A site made mostly of loops asks an antibody to solve two chemical problems at once. On this bacterial cupin domain-containing protein, acidic side chains and exposed backbone need polar partners, while the prolines, leucines and aromatic rings beside them need something to pack against.

Target: MSVFPDIVRRLPEAGLSIDGLTIHISHSDTHEVWFLHSEAPVDYPPHAHSAQWGIVLTGEIEITMQGKRRCFAKGDSYYLPEGVEHSVKMSAGYAEIIFVNEPDFLGRTAAASRAID

Starting antibody Fv: VH: DVQLQESGPSLVKPSQTLSLTCSVTGDSIDNLDLSWIRKFPGNRLEYMGYVNDSDRTAYNPSLKSRISITRDTSKNQYYLDLNSVTTEDTATYYCANWVTDYWGQGTLVTVSA VL: DIVLTQSPATLSVTPGNSVSLSCRASQSVSISLHWYQQKSHESPRLLIKYAKTLASGIPSRFRGRGRGTRFRLSINSVETEDFGMYFCQQVLFLLLTFGGGTKLEIK

Computed backbone of the complex, before any changes:
Amino acid sequence: MSVFPDIVRRLPEAGLSIDGLTIHISHSDTHEVWFLHSEAPVDYPPHAHSAQWGIVLTGEIEITMQGKRRCFAKGDSYYLPEGVEHSVKMSAGYAEIIFVNEPDFLGRTAAASRAID
Amino acid sequence: DVQLQESGPSLVKPSQTLSLTCSVTGDSIDNLDLSWIRKFPGNRLEYMGYVNDSDRTAYNPSLKSRISITRDTSKNQYYLDLNSVTTEDTATYYCANWVTDYWGQGTLVTVSA
Amino acid sequence: DIVLTQSPATLSVTPGNSVSLSCRASQSVSISLHWYQQKSHESPRLLIKYAKTLASGIPSRFRGRGRGTRFRLSINSVETEDFGMYFCQQVLFLLLTFGGGTKLEIK
């Protein structure tokens, strides 16, 4: 069950290939805001990207960075610097809001896909 | 230091299952995520899938109905099974860690009637 | 799926000259792009990780740059050992994808 209101759920969705994971995206010229919900657990392998700030709305996320595990739950926030390799595990029913410091990331692709329909 | 070695048959008939083993030395696979990758004639690389340290898998959608990647931590080995092969599955098969900075030497598998 | 388009397909160069290879992604992969070299009968060799970081043991004549959808690999003063295939790989989104490759050959 999504914690996001209808105004968020009407935003374009990213076309990711992870089952049960939904990301609604608000994009701008400088950044994207992701509204992420996962129905099932997610176990995402080590990766790195642009800087990311997240705030947990429901459930838990475990972030492993440089060999250290940190767990964040409802009301917690976390920051991932650009280029720092990390892996994540999300609990079933997990939800968060993410600020990504990259303007042409998932939002551009999602918008382009809808336009072609 | 981590070393990866593929083994298995070099010839498989169409409609059979291709089964390969990746043997790991120099570290326990408890700490590794492993990928299978293949290179077709003509130098195209295809990522086939992976298994992580919690036995969770992700497979290339083009292979999803035919592929299985498993491991046996007691033998420090990973396995690839690819069902119902055709001649289009002829390729050199590699195992590699997740970020692909350790690769096995590869094993050529020919699928021929 | 994320498609990586490498260009040119083949690049002929005289040793001592410099070259630049392109990789274009169908959508942004941020900095999460690796470059590999593969010579005949060898396994791929990681050259550049995360767009610009040299892998261990790789000569400084290799340089990566780019972000988002456009990436380049430069080889300054090509040596005879550099001829072979070069592949880009996106490593951000699951089911990592490879480019079609660029063959670097002697002119």

Structures and changes in binding here all come from computation, with nothing measured at the bench. Antibody residues carry HC (heavy chain) or LC (light chain), unprefixed residues are the target's, and numbering runs sequentially along each chain. Each mutant is built on and compared with the running best, initially the starting design.

How would a binder carrying LC S28K/Y50M/L92Y fare? LC S28 hydrogen-bonds to the D104 backbone and touches F105. LC Y50 lies against A48 and bonds to E85, while LC L92 meets H49 and F105 and bonds to Y44 through its backbone.

Prediction: Far worse. The mutant has no reliable modelled pose, so the blame can't be divided among its mutations.

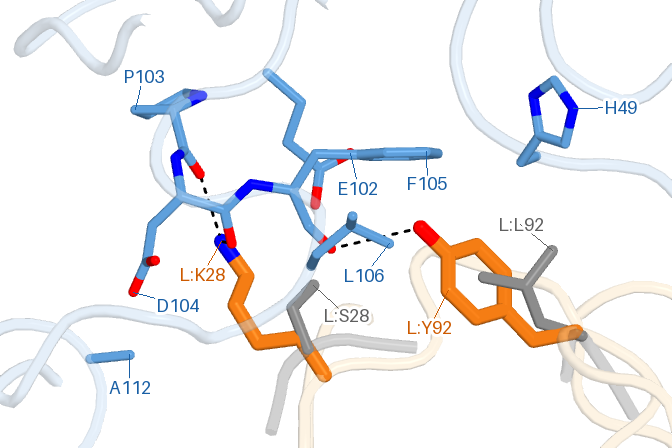
LC L92Y and S28K near H49, D104 and F105, with old side chains gray, new ones orange and target residues blue. Throughout, dashed lines are the polar contacts of just the one model drawn; the text counts only contacts that most of the models share.

Is complex formation favored by LC Y50F, which removes the hydroxyl from the tyrosine bonded to E85?

Prediction: Disfavored. The ring still packs, now against H47 and A48, but the hydrogen bond is gone. That suggests the hydroxyl earns its place.

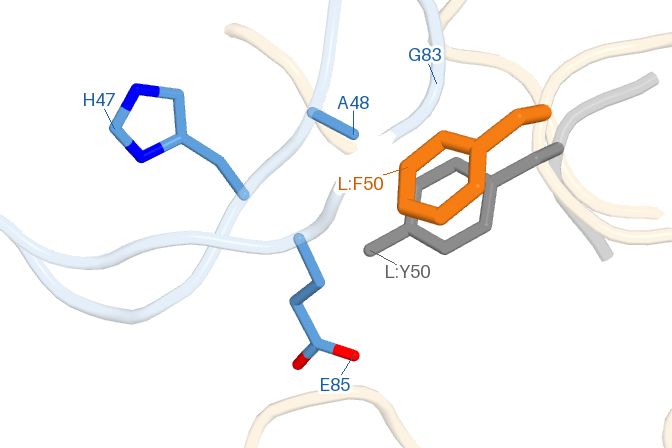
LC Y50F beside H47, A48 and E85.

Any binding benefit from HC R56K? The arginine, in CDR-H2, rests against D43.

Prediction: No benefit, no harm. Lysine rests there too, so either long, positive side chain seems to serve. The running best keeps its arginine.

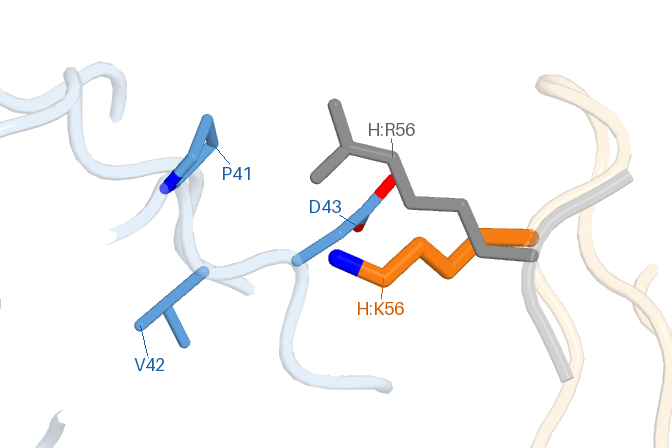
HC R56K near P41, V42 and D43.

If LC S30A were built, would it beat the running best? This CDR-L1 serine hydrogen-bonds to S50 and E102 and nestles against H49 and F105.

Prediction: Probably not; it would fall short. Alanine retains only the F105 contact. Losing the hydroxyl's bonds apparently outweighs a salt bridge that appears elsewhere, between HC D53 and K89.

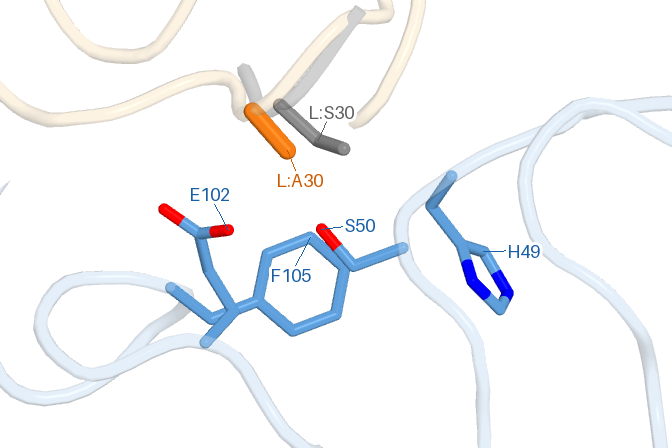
LC S30A among H49, S50, E102 and F105.

Does LC S28L/S30K/Y50W raise predicted affinity? It replaces the serine at the D104 backbone, the serine between S50 and E102, and the tyrosine at E85.

Prediction: No, much poorer affinity. No convincing pose emerges. Added bulk and lost hydroxyls are both plausible causes.

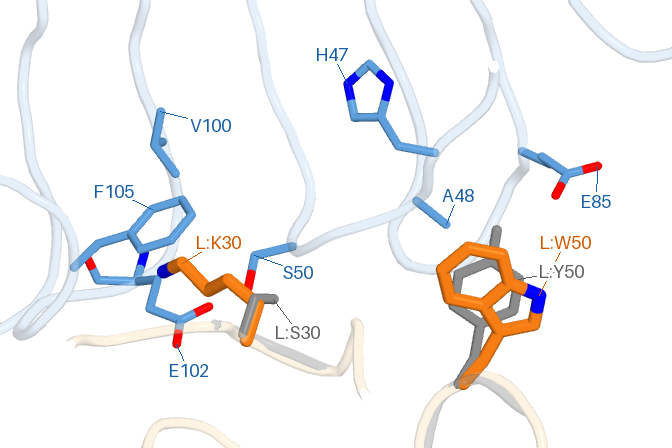
LC S30K and Y50W, laid onto the earlier design's pose, near A48, S50, E85 and E102.

Is HC D30E/V99R with LC S32N a favorable change? HC D30 has no steady contact, HC V99 only grazes E85, and LC S32 hydrogen-bonds to the A48 backbone.

Prediction: Yes, favorable, and this becomes the running best. HC R99 forms a salt bridge with E85, LC N32 keeps the backbone bond and adds packing on H47, and HC E30 stays out of contact. Elsewhere, HC D53 pairs with R69 and K89 and LC I31 meets A48, though LC S30 loses a bond to S50. Better charge pairing is an appealing explanation, but no mutation is tested alone.

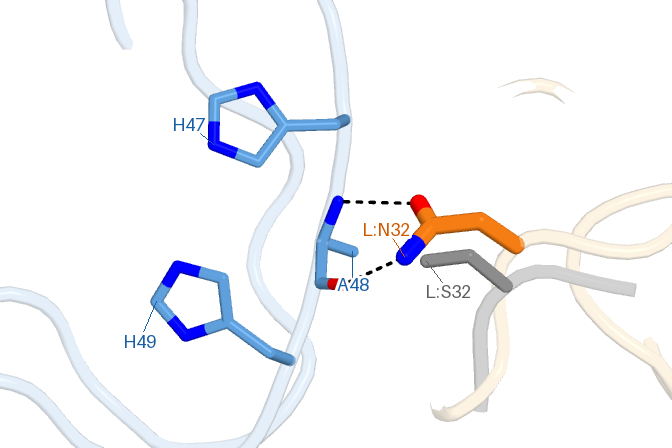
LC S32N alongside H47, A48 and H49.

How would LC I31L/N32E/F93Y compare with the new running best? LC I31 touches A48, LC N32 engages H47 and the A48 backbone, and LC F93 lies against L16 and L106.

Prediction: Far worse, with no dependable pose. An extra acid may be unwelcome on this acid-rich surface, as may a hydroxyl among leucines, but neither idea is isolated.

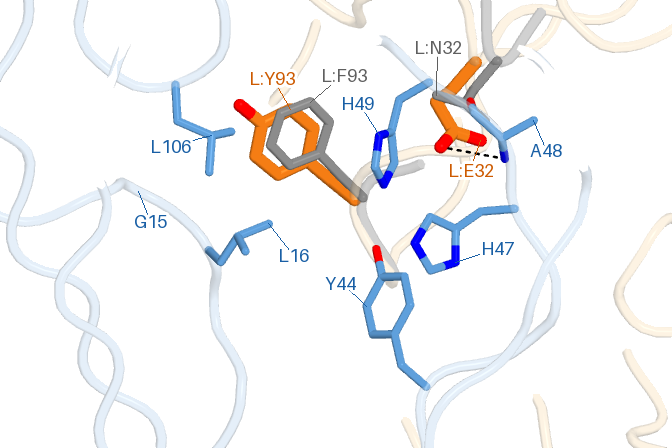
LC F93Y and N32E near L16, H47, A48 and L106.

Does HC S54L help the complex form? The serine hydrogen-bonds to K89.

Prediction: No, formation is disfavored. Leucine packs against the lysine but cannot accept a hydrogen bond, which appears to be a poor trade.

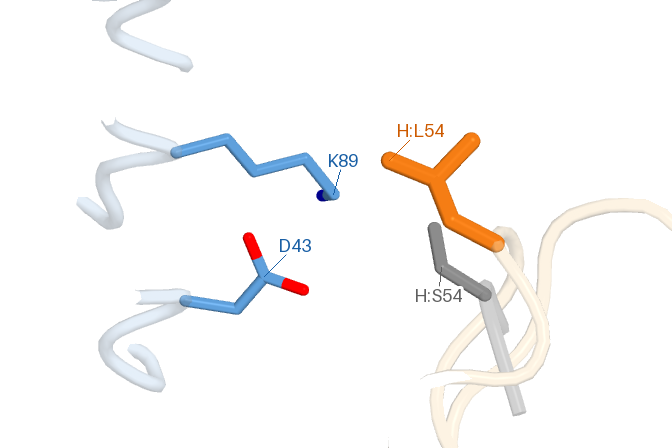
HC S54L near D43 and K89.

Is there anything to gain from LC S30Y/I31M/Y50G? LC S30 bonds to E102 and touches H49 and F105, LC I31 touches A48, and LC Y50 covers H47, A48 and E85.

Prediction: Nothing; it's a liability. The pose shifts, and LC Y30 reaches A48, H49, E82 and G83, hydrogen-bonding to E82. LC M31 and LC G50 make no lasting contact, while HC D53 loses R69 and HC W98 loses its packing on P46. The new contacts seemingly fail to repay those surrendered.

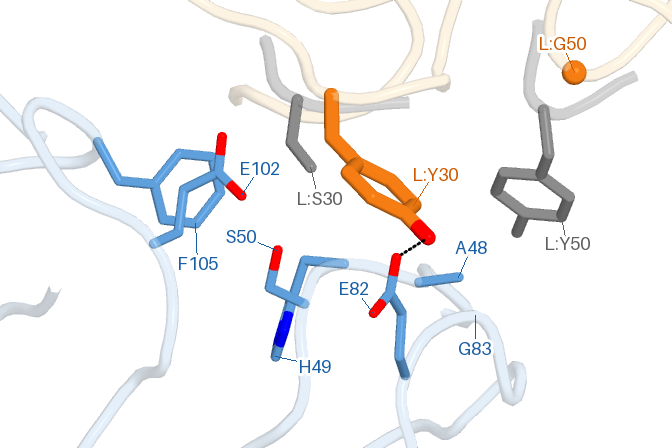
LC S30Y and Y50G near A48, H49, E82 and E102.

Would HC T100G outdo the running best? This CDR-H3 threonine makes no steady contact with the target.

Prediction: Most likely, yes, and it is carried forward. Glycine makes no steady contact either, so contacts don't explain the gain. Perhaps its flexible backbone helps the loop position HC W98 and HC R99.

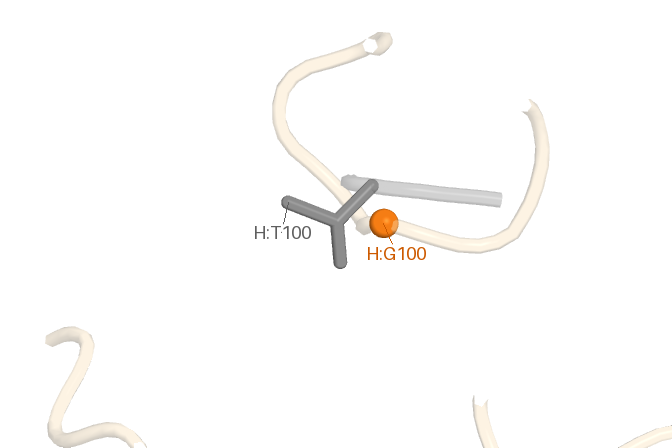
HC T100G, with no target residue close enough to draw.

Does HC N52Y improve modelled affinity? The asparagine hydrogen-bonds to D43.

Prediction: No, poorer affinity. Tyrosine packs on D43 without that bond. HC R56 loses its salt bridge to D43, HC S54 loses its bond to K89, and HC D53 ends up near the like charge of D43. The large ring probably disturbs the whole polar cluster.

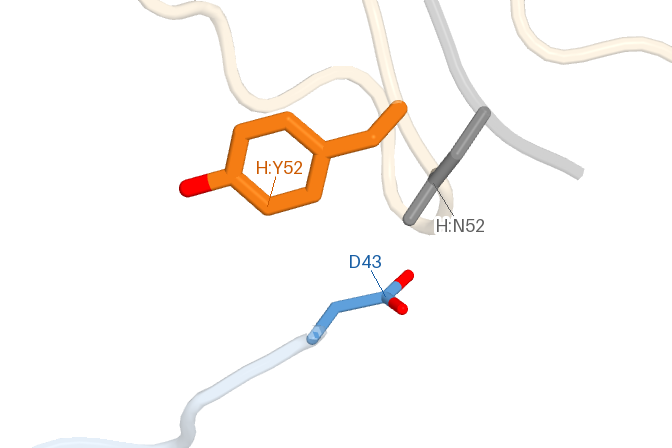
HC N52Y beside D43.

Is LC S30F/N32P/Y50K good for binding? These positions currently hydrogen-bond to E102, the A48 backbone and E85, respectively.

Prediction: No, strongly unfavorable, and the pose is left unresolved. Phenylalanine and proline cannot donate the original bonds, and proline may also distort CDR-L1.

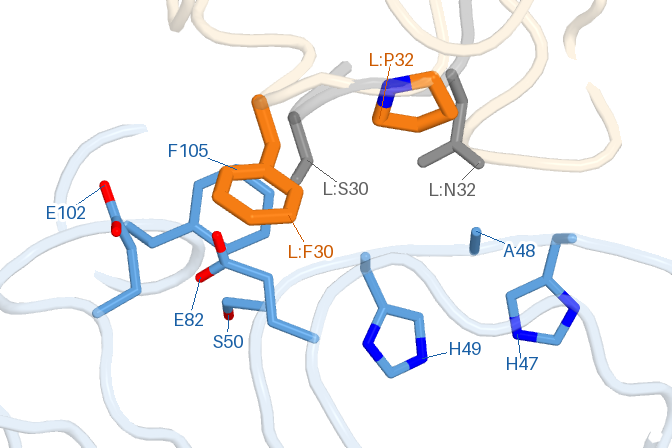
LC S30F and N32P near A48, H49, E102 and F105.

How would the binder fare with HC S54T and LC S30T/F93D? The serines bond to K89 and E102, respectively, and LC F93 sits against L16 and L106.

Prediction: Far worse. HC T54 bonds to D43 instead, LC T30 touches E102 and F105 without a hydrogen bond, and LC D93 only skims L16, S17 and Y44. A charge at the leucine patch is a natural suspect, but both threonines also give up the original bonds.

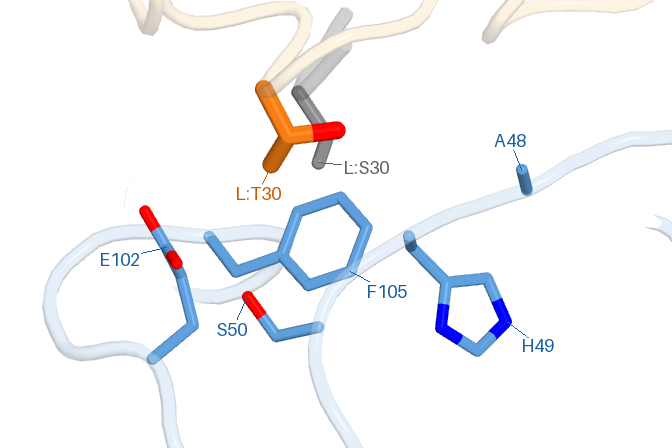
LC S30T near H49, S50, E102 and F105.

Is the complex favored by HC D33W/R56K with LC L96P? HC D33 just brushes P46, HC R56 salt-bridges to D43, and LC L96 has no steady contact.

Prediction: Favored, making this the running best. HC W33 spreads across D43, Y44, P45 and P46, HC K56 preserves the salt bridge, and LC P96 stays clear. Aromatic rings pack well on prolines, and HC R56K was neutral earlier, so tryptophan is the likeliest contributor, though LC P96 could matter indirectly.

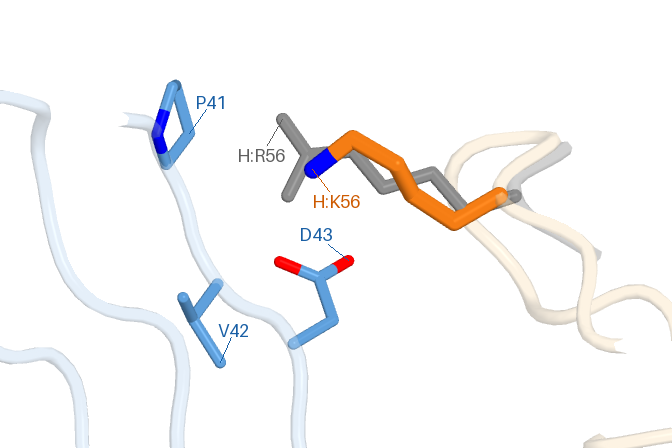
HC R56K next to P41, V42 and D43.

Any benefit from HC Y50R/D53S with LC F93V? HC Y50 lightly touches D43 and P45, HC D53 pairs with R69 and K89, and LC F93 covers L16 and L106.

Prediction: None; it's a large liability. HC R50 merely grazes D43, HC S53 loses the salt bridges, and LC V93 scarcely reaches L16 and Y44. HC S54 and HC K56 also lose their partners. Polar and hydrophobic anchors weaken together, and either could account for the drop.

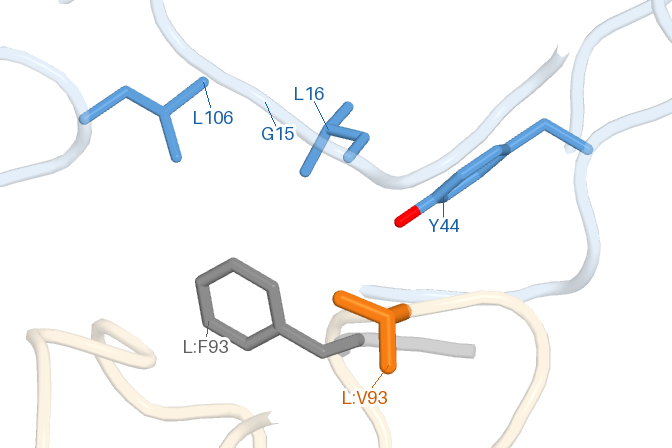
LC F93V near L16, Y44 and L106.

Would HC N52G/S54D with LC N32T beat the running best? The original residues hydrogen-bond to D43, K89 and the A48 backbone, in that order.

Prediction: Probably not; it would fall far short. LC T32 keeps its bond and HC D54 salt-bridges to K89, but that aspartate also sits near D43. HC G52 loses contact, and HC K56 loses its salt bridge. Repulsion and lost partners at D43 plausibly outweigh the new ion pair.

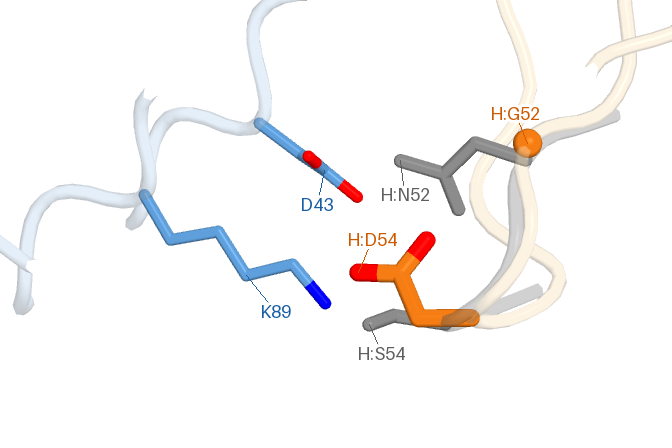
HC S54D and N52G near D43 and K89.

Does HC Y50R with LC N32F/Y50G strengthen predicted binding? HC Y50 skims D43 and P45, LC N32 bonds to the A48 backbone, and LC Y50 engages H47, A48 and E85.

Prediction: No, it weakens it. In a shifted pose, LC F32 packs on H47 and F105, HC R50 hardly touches D43, and LC G50 makes no steady contact. Hydrogen bonds from these light-chain loops to A48, E85 and E102 disappear, and the new packing apparently cannot compensate.

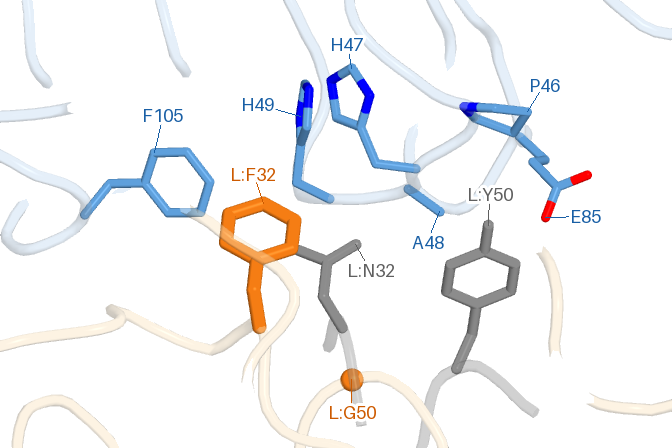
LC N32F and Y50G near H47, A48, E85 and F105.

The best design overall carries HC D30E/D33W/R56K/V99R/T100G and LC S32N/L96P. It has a confidently modelled interface and is predicted to bind far better than the start.

Its sequence: VH: DVQLQESGPSLVKPSQTLSLTCSVTGDSIENLWLSWIRKFPGNRLEYMGYVNDSDKTAYNPSLKSRISITRDTSKNQYYLDLNSVTTEDTATYYCANWRGDYWGQGTLVTVSA VL: DIVLTQSPATLSVTPGNSVSLSCRASQSVSINLHWYQQKSHESPRLLIKYAKTLASGIPSRFRGRGRGTRFRLSINSVETEDFGMYFCQQVLFLLPTFGGGTKLEIK

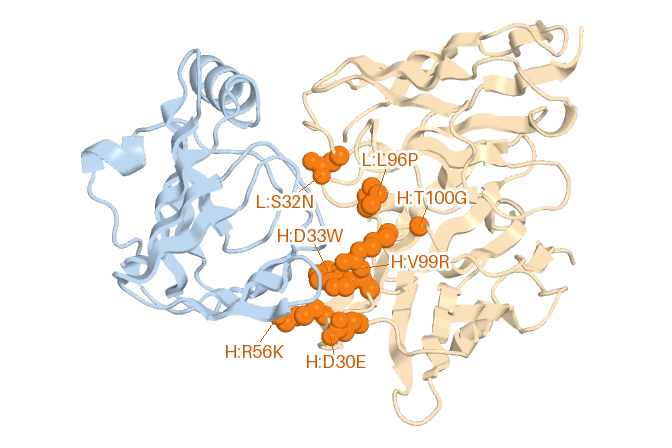
The whole final complex, with the target pale blue, the binder pale orange and side chains that differ from the start as orange spheres.

The predictions favor specific polar partners set around hydrophobic packing. At D43 and K89, that means compact hydrogen-bonding residues at HC 52 and HC 54, and arginine or lysine at HC 56. In the best design, HC D53 pairs with R69 and K89, HC R99 with E85, and the framework residue LC R67 with E82 and E102. The hydroxyls of LC S30 and LC Y50, serving E102 and E85, have especially direct support, since removing either alone hurts. LC N32 supplies a donor for the A48 backbone.

For packing, the favored design puts HC W33 and HC W98 on P45 and P46, LC L92 on H47 and F105, LC L94 on I18, Y44 and P45, and LC F93 on L16 and L106. Every replacement of LC F93 fares far worse, although always alongside other mutations. Away from direct contact, glycine is preferred to threonine at HC 100.

The predictions argue against trading hydrogen bonds for bulk and, more tentatively, against adding an acid beside D43, putting charge on the leucine patch, or remodelling several light-chain contacts at once.